The target is a DUF3010 family protein from Rhizobium.

Target sequence: MICGVDIRANEAVLVIVTESEGLPQIADKPVKKLALSQEHSAPQMRQFMAAAESFFKENGVEQVVVKERTGGGLAAASGITYKIEALIQLSHANVSFVHGNTLRAFGKTNVGAIPQGILKYQTDAYLAAAWKLVK

Starting minibinder sequence: GNLTLDEFITQIRALLDARDVDGALDLIRRYAAQVGQEEPFKALYDALEAARDFDPDELLDVIDDIIEDAEYLALRSAEEAELEVREQARRQ

Predicted structure:
Amino acid sequence: MICGVDIRANEAVLVIVTESEGLPQIADKPVKKLALSQEHSAPQMRQFMAAAESFFKENGVEQVVVKERTGGGLAAASGITYKIEALIQLSHANVSFVHGNTLRAFGKTNVGAIPQGILKYQTDAYLAAAWKLVK
Amino acid sequence: GNLTLDEFITQIRALLDARDVDGALDLIRRYAAQVGQEEPFKALYDALEAARDFDPDELLDVIDDIIEDAEYLALRSAEEAELEVREQARRQ
Repeated sequence: MICGVDIRANEAVLVIVTESEGLPQIADKPVKKLALSQEHSAPQMRQFMAAAESFFKENGVEQVVVKERTGGGLAAASGITYKIEALIQLSHANVSFVHGNTLRAFGKTNVGAIPQGILKYQTDAYLAAAWKLVK
Repeated sequence: GNLTLDEFITQIRALLDARDVDGALDLIRRYAAQVGQEEPFKALYDALEAARDFDPDELLDVIDDIIEDAEYLALRSAEEAELEVREQARRQ
């Protein structure tokens, strides 16, 4: 299974996507939102990492696809998102990244259509997983 | 009074496009209180406050990220609130 991740503010949105008849599907797989409430707290960071790892293991996630933040270099003002990214990268799952422009283009295709049951705030996480699945 | 989701998104974009950091900080604080999401929006508020002294090119990149985060938090808050109302109605 593939988990798509969108990291916004102090949160990560996780959406698990599977394949049915060559198409992306989310039928019985959970959507999860994780938050890092205290960015300077090692216990909180350990809790976040453990929650993400547990979610991946419980759902048989082998690949994680993270929508890449474009704030590299000079856009360090939102450092908590990079902490969340690192905590997810420390999981045992195979983590890769995808640019938002790639997901925007993919979302305009028939195979990139957003299924019923994905809320609008979950869209980019879904697209990241679906894109990787059909790539 | 209270802002709709679309009014918040429109106003935060306009303020940040105009580089009105103080106006954007005030709008973020007020909207966060309106929707009961002070803690998640605090991360956004702190990021914009930290970016106040960036040069123009650095600030432009941060502004795009802040707009996306503001839109995300506002939309997530609205969608989760709608789901909660629907669940309460189903139980009653």

All structures and outcomes here come from computer prediction, and none has been measured in an experiment.

The first design combines Asp65Tyr and Arg76Ala, both on the binder's fourth helix, and is a poorer predicted binder than the start. Tyr65 packs against target Arg69, where the aspartate formed a salt bridge. Ala76 still touches target Tyr121 but gives up the arginine's salt bridge to target Glu11 and its packing on Lys33. Either loss could matter, and the starting sequence remains the working design.

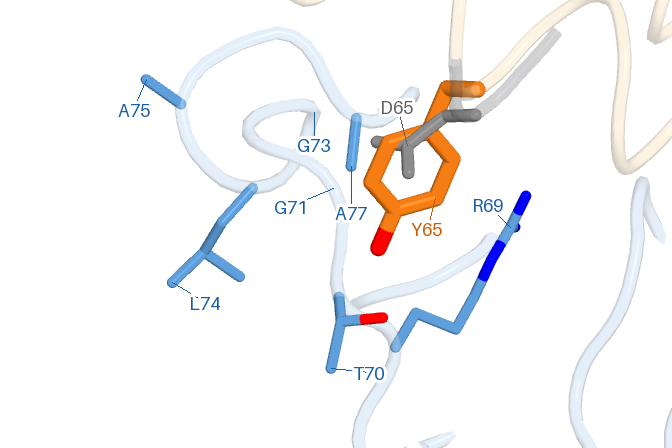
Asp65Tyr near target Arg69 and Leu74, with the old side chain gray, the new one orange and target residues blue. Here and below, any dashes link polar atoms that lie close in one sampled model; the text follows the consensus of the predictions, so the two can differ.

Pairing Asp65Tyr with Glu68Asp ranks far lower. The original Asp65 pairs with target Arg69, and Glu68 makes a backbone hydrogen bond with target Arg8. The variant has no reliable placement on the target, so its contacts cannot explain the drop.

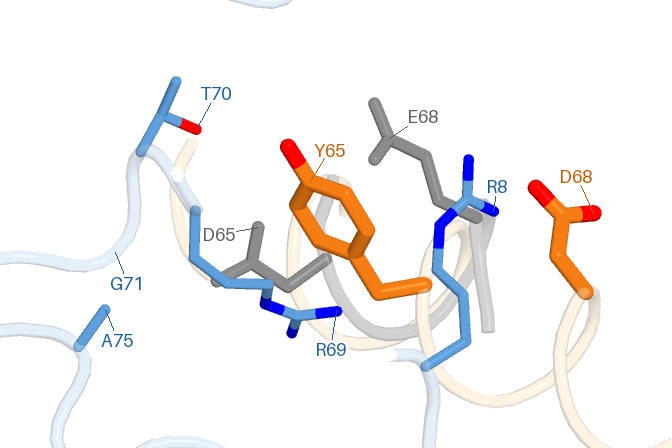
Asp65Tyr and Glu68Asp laid onto the earlier pose, near target Arg8 and Arg69.

Asp55Ser together with Asp65Tyr is predicted to be advantageous and becomes the working design. Position 55 lies in a binder loop and makes no lasting target contact before or after. Tyr65 replaces the salt bridge to target Arg69 with packing and a backbone hydrogen bond. Binder Val62 shifts from target Ala77 to Leu74, and binder Leu83 picks up target Leu119. A ring can lie well along an arginine side chain, which may help, but neither mutation is tested alone.

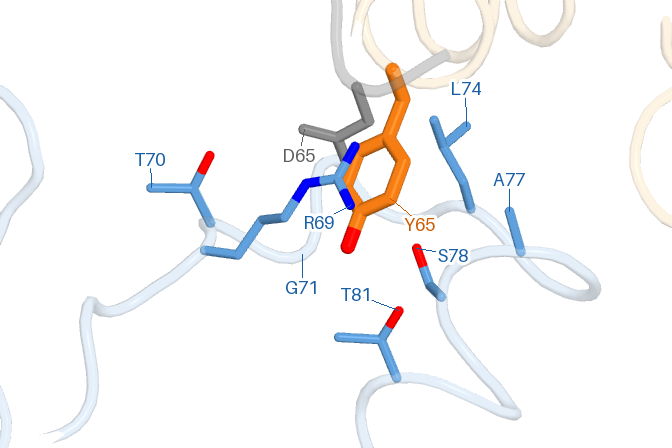
Asp65Tyr among target Arg69, Leu74 and Ala77.

Leu75Ala with Glu79Trp, further along the fourth helix, is predicted to be severely damaging, and no dependable complex emerges. Leu75 normally packs against target Lys120 and Tyr121, while Glu79 packs on Leu119 through Tyr121 and hydrogen-bonds to the backbone of Lys120 and Tyr121. Alanine offers less packing surface, and tryptophan lacks a carboxylate to accept those bonds, so either could be responsible.

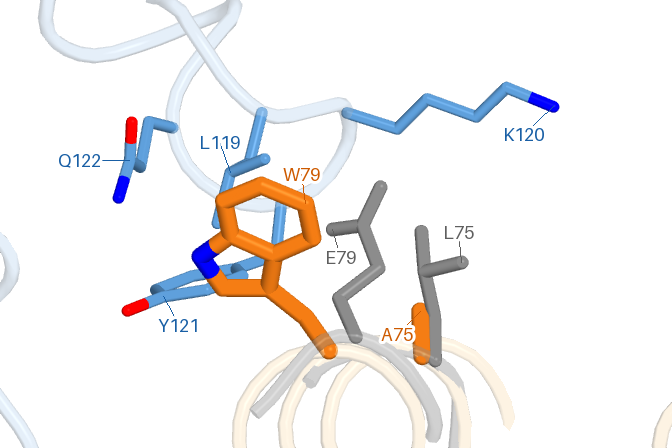
Leu75Ala and Glu79Trp laid onto the earlier pose, beside target Leu119, Lys120 and Tyr121.

The combination of Glu68Trp and Leu75Phe gives a much poorer predicted binder, again without a trustworthy pose. In the working design, Glu68 forms a salt bridge with target Arg69, which tryptophan cannot do. Phenylalanine is hydrophobic like leucine, but its rigid ring may fit poorly against target Lys120 and Tyr121.

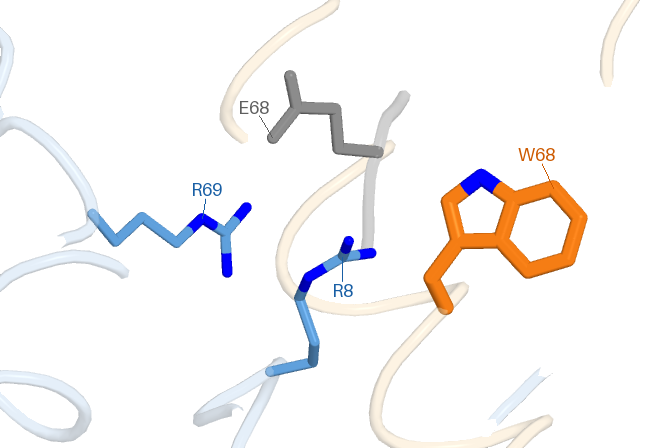
Glu68Trp laid onto the earlier pose, next to target Arg8 and Arg69.

Leu75Glu alone ranks far lower. The glutamate keeps the packing on target Lys120 and adds a salt bridge to it, but loses target Tyr121, and binder Leu83 leaves target Leu119. A new charge pair apparently does not make up for leucine's nonpolar fit against the tyrosine.

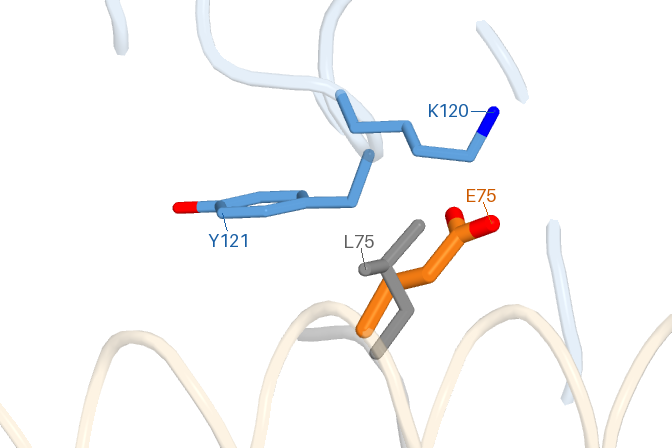
Leu75Glu beside target Lys120 and Tyr121.

On its own, Arg76Ala is predicted to be damaging. Alanine retains contact with target Tyr121 and removes a positive charge from near target Lys33, but the packing on Lys33 and the salt bridge to Glu11 disappear. Binder Val62, Tyr72 and Leu83 also lose some packing. The arginine's contacts seem to outweigh any repulsion from the lysine.

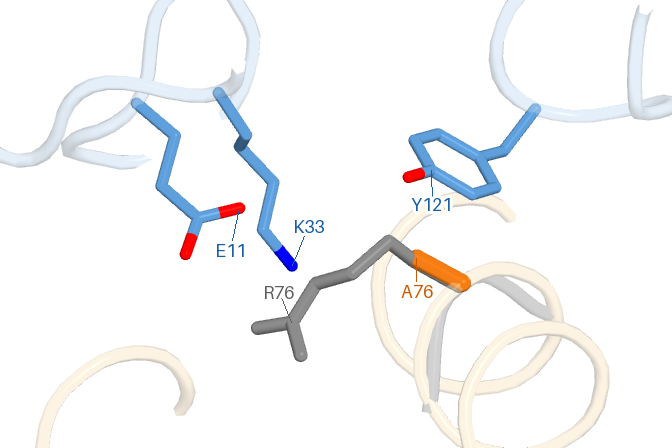
Arg76Ala with target Glu11, Lys33 and Tyr121.

Glu80Asp, one helical turn onward, makes a much poorer predicted binder. The salt bridge to target Lys33 survives, while the hydrogen bond and packing with target Tyr121 do not, and binder Tyr72 and Leu83 lose some packing too. Since the charge is unchanged, glutamate's extra carbon probably matters by letting it reach both partners.

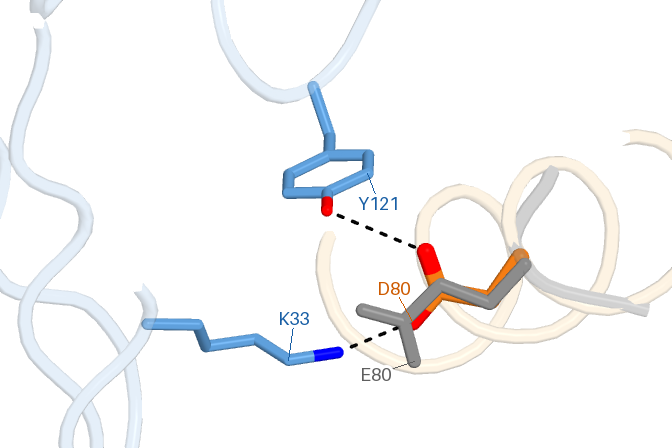
Glu80Asp near target Lys33 and Tyr121.

Glu79Asp is predicted to be strongly damaging. Glu79 fits against target Leu119, Lys120 and Tyr121 through packing and backbone hydrogen bonds, whereas the variant cannot be placed with any certainty. This suggests that a negative charge is not enough here and that side-chain length matters.

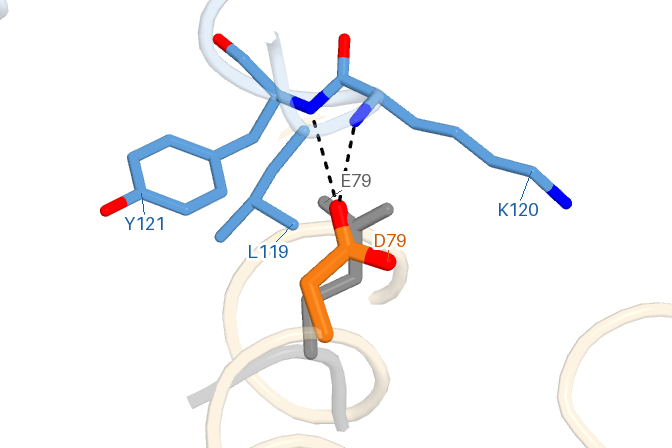
Glu79Asp alongside target Leu119, Lys120 and Tyr121.

Pro40His with Tyr72Met ranks far below the working design and yields no convincing pose. Pro40, in the binder's third helix, only grazes target Asn10 and Glu11. Tyr72 packs among target Arg8, Glu11, Val13 and Tyr121 and hydrogen-bonds to Glu11. Losing its ring and hydroxyl is the likelier cause, though the pair does not establish that.

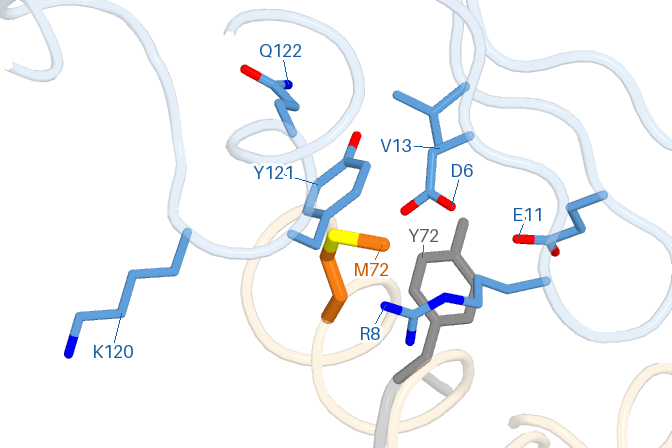
Tyr72Met laid onto the earlier pose, among target Arg8, Glu11, Val13 and Tyr121.

Tyr72Glu by itself is a far poorer predicted binder, with no well-defined complex. Glutamate would remove the broad aromatic surface and put a negative charge beside target Glu11, the tyrosine's hydrogen-bond partner. This site appears to depend on what tyrosine supplies.

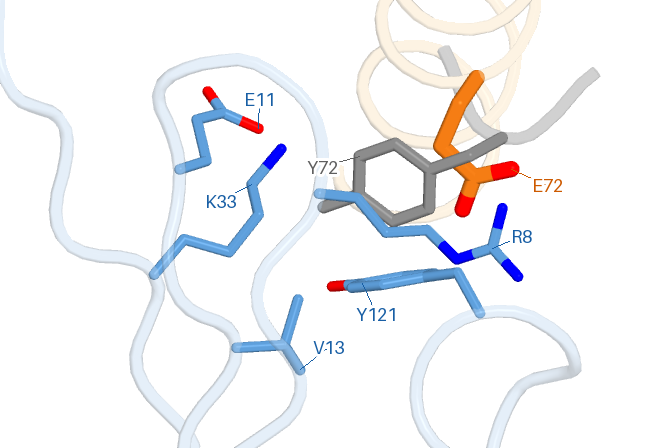
Tyr72Glu with target Arg8, Glu11, Val13 and Tyr121.

Together, Glu39Ser and Glu79His are predicted to be highly damaging, and the binder's position becomes uncertain. Binder Glu39, in the third helix, merely brushes target Asn10 and Ser37. Histidine at 79 may be unable to reproduce glutamate's fit against target Leu119 through Tyr121, although its effect is not isolated.

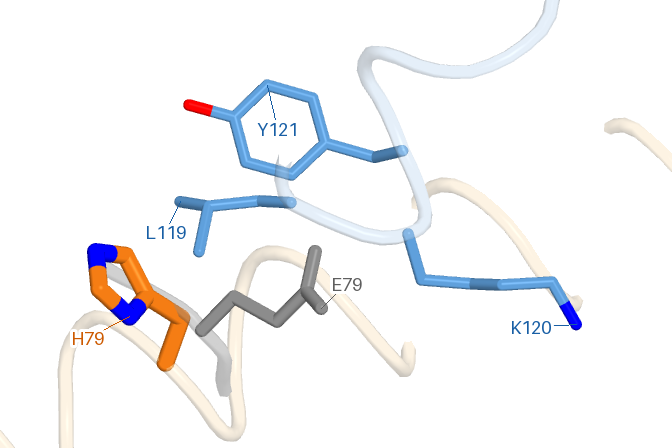
Glu79His next to target Leu119, Lys120 and Tyr121.

Glu68Ser plus Tyr72Glu also ranks far lower and lacks a credible pose. Serine cannot keep the salt bridge to target Arg69, but Tyr72Glu already causes a large drop alone, so little can be learned about position 68.

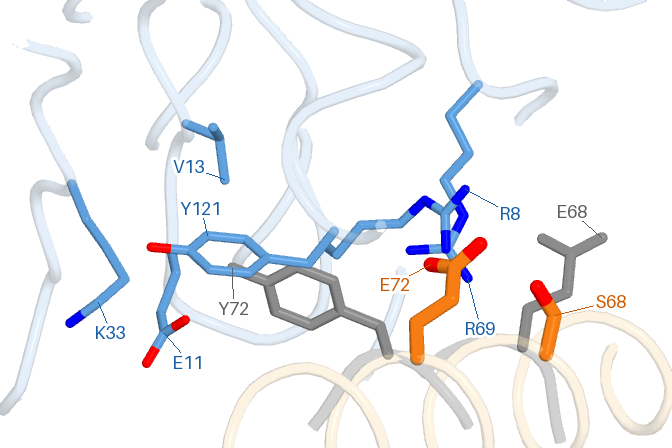
Glu68Ser and Tyr72Glu laid onto the earlier pose, near target Arg8, Glu11, Arg69 and Tyr121.

Glu68Asp with Gln88Glu is a better predicted binder, and both mutations enter the working design. Asp68 forms salt bridges with target Arg8 and Arg69, where glutamate paired only with Arg69. Position 88, late in the fourth helix, has no consistent target contact in either form. Binder Phe54 gains packing on target Ala76 and Ala77, while binder Tyr65 loses its backbone hydrogen bond. The added charge pairing may help, but Glu68Asp with Asp65Tyr ranked far lower when Asp55Ser and Gln88Glu were absent, so any benefit seems to depend on context.

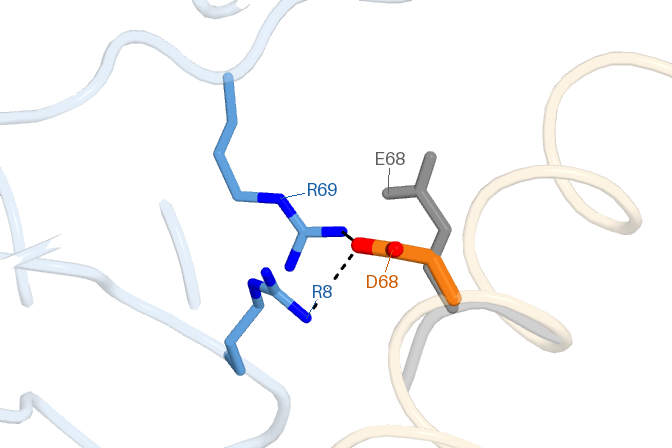
Glu68Asp with target Arg8 and Arg69.

Leu16Gly, in the binder's first helix, ranks higher and is carried forward. Neither residue makes steady contact with the target. Elsewhere, binder Ala43 gains packing on target Ala9, binder Val62 loses target Gly73 and Ala77, and binder Asp46 approaches the like-charged target Glu39. These shifts do not explain the gain, especially as glycine usually destabilizes helices.

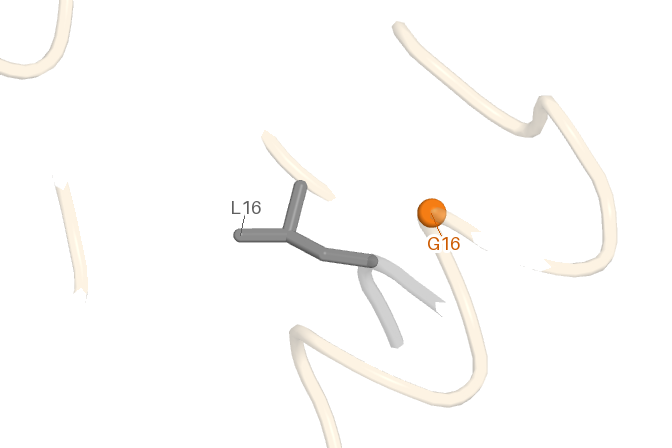
Leu16Gly with the old binder laid onto the new pose and no target residue close enough to draw.

Combining Tyr65Thr and Glu79Asp is predicted to be very damaging. Tyr65 packed on target Arg69 and Leu74, whereas threonine hardly reaches Arg69. Asp79 keeps the backbone hydrogen bonds but loses packing on target Lys120. Binder Glu80 also lets go of target Tyr121, and binder Leu73 of target Ala9. Aspartate may therefore reach the backbone only at a cost to nearby contacts, though the lost ring at 65 could contribute.

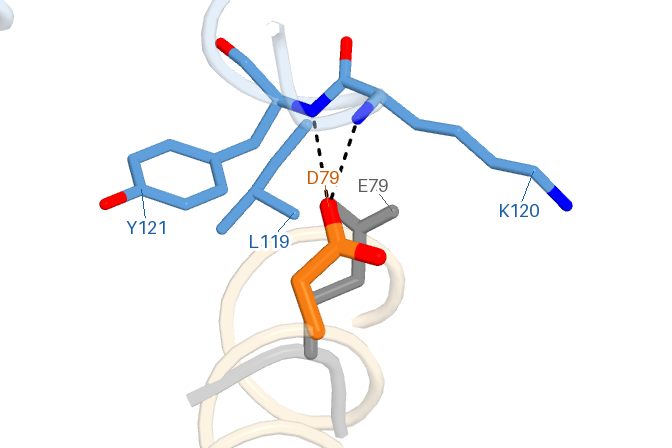
Glu79Asp against target Leu119, Lys120 and Tyr121.

The best design overall carries Leu16Gly, Asp55Ser, Asp65Tyr, Glu68Asp and Gln88Glu. It ranks far above the start, with a confidently predicted interface.

Final sequence: GNLTLDEFITQIRALGDARDVDGALDLIRRYAAQVGQEEPFKALYDALEAARDFSPDELLDVIDYIIDDAEYLALRSAEEAELEVREEARRQ

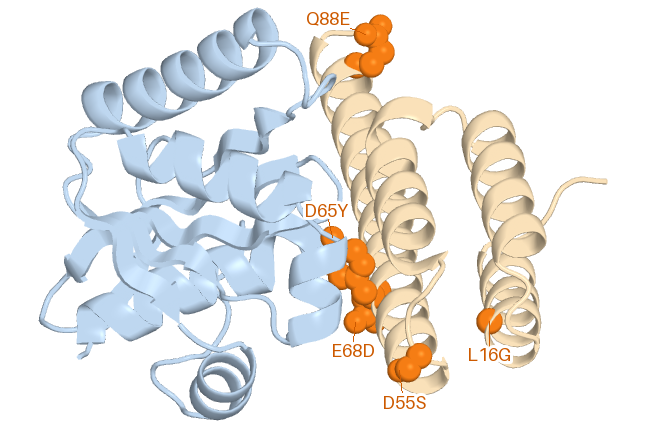
The final complex, with the target pale blue, the binder pale orange and side chains that differ from the start as orange spheres.

The predictions favor a binder whose fourth helix surrounds target Tyr121 with well-fitted side chains. Single mutations support tyrosine at 72 for packing and a hydrogen bond to target Glu11, nonpolar leucine at 75 against target Lys120 and Tyr121, and arginine at 76 to pair with Glu11. They also support glutamate at 79, against the target backbone, and at 80, spanning target Lys33 and Tyr121.

Near target Arg8 and Arg69, the best design places aspartates at 68 and 69 and a tyrosine at 65, though their separate contributions are unresolved. Binder Ala43, Leu44, Ala47, Ala50, Phe54 and Leu73 add nonpolar packing around target Ala9 and Ala77. The predictions argue against shortening the side chains at 76, 79 or 80, putting a negative charge at 72 or 75, and trading contact with Tyr121 for a salt bridge.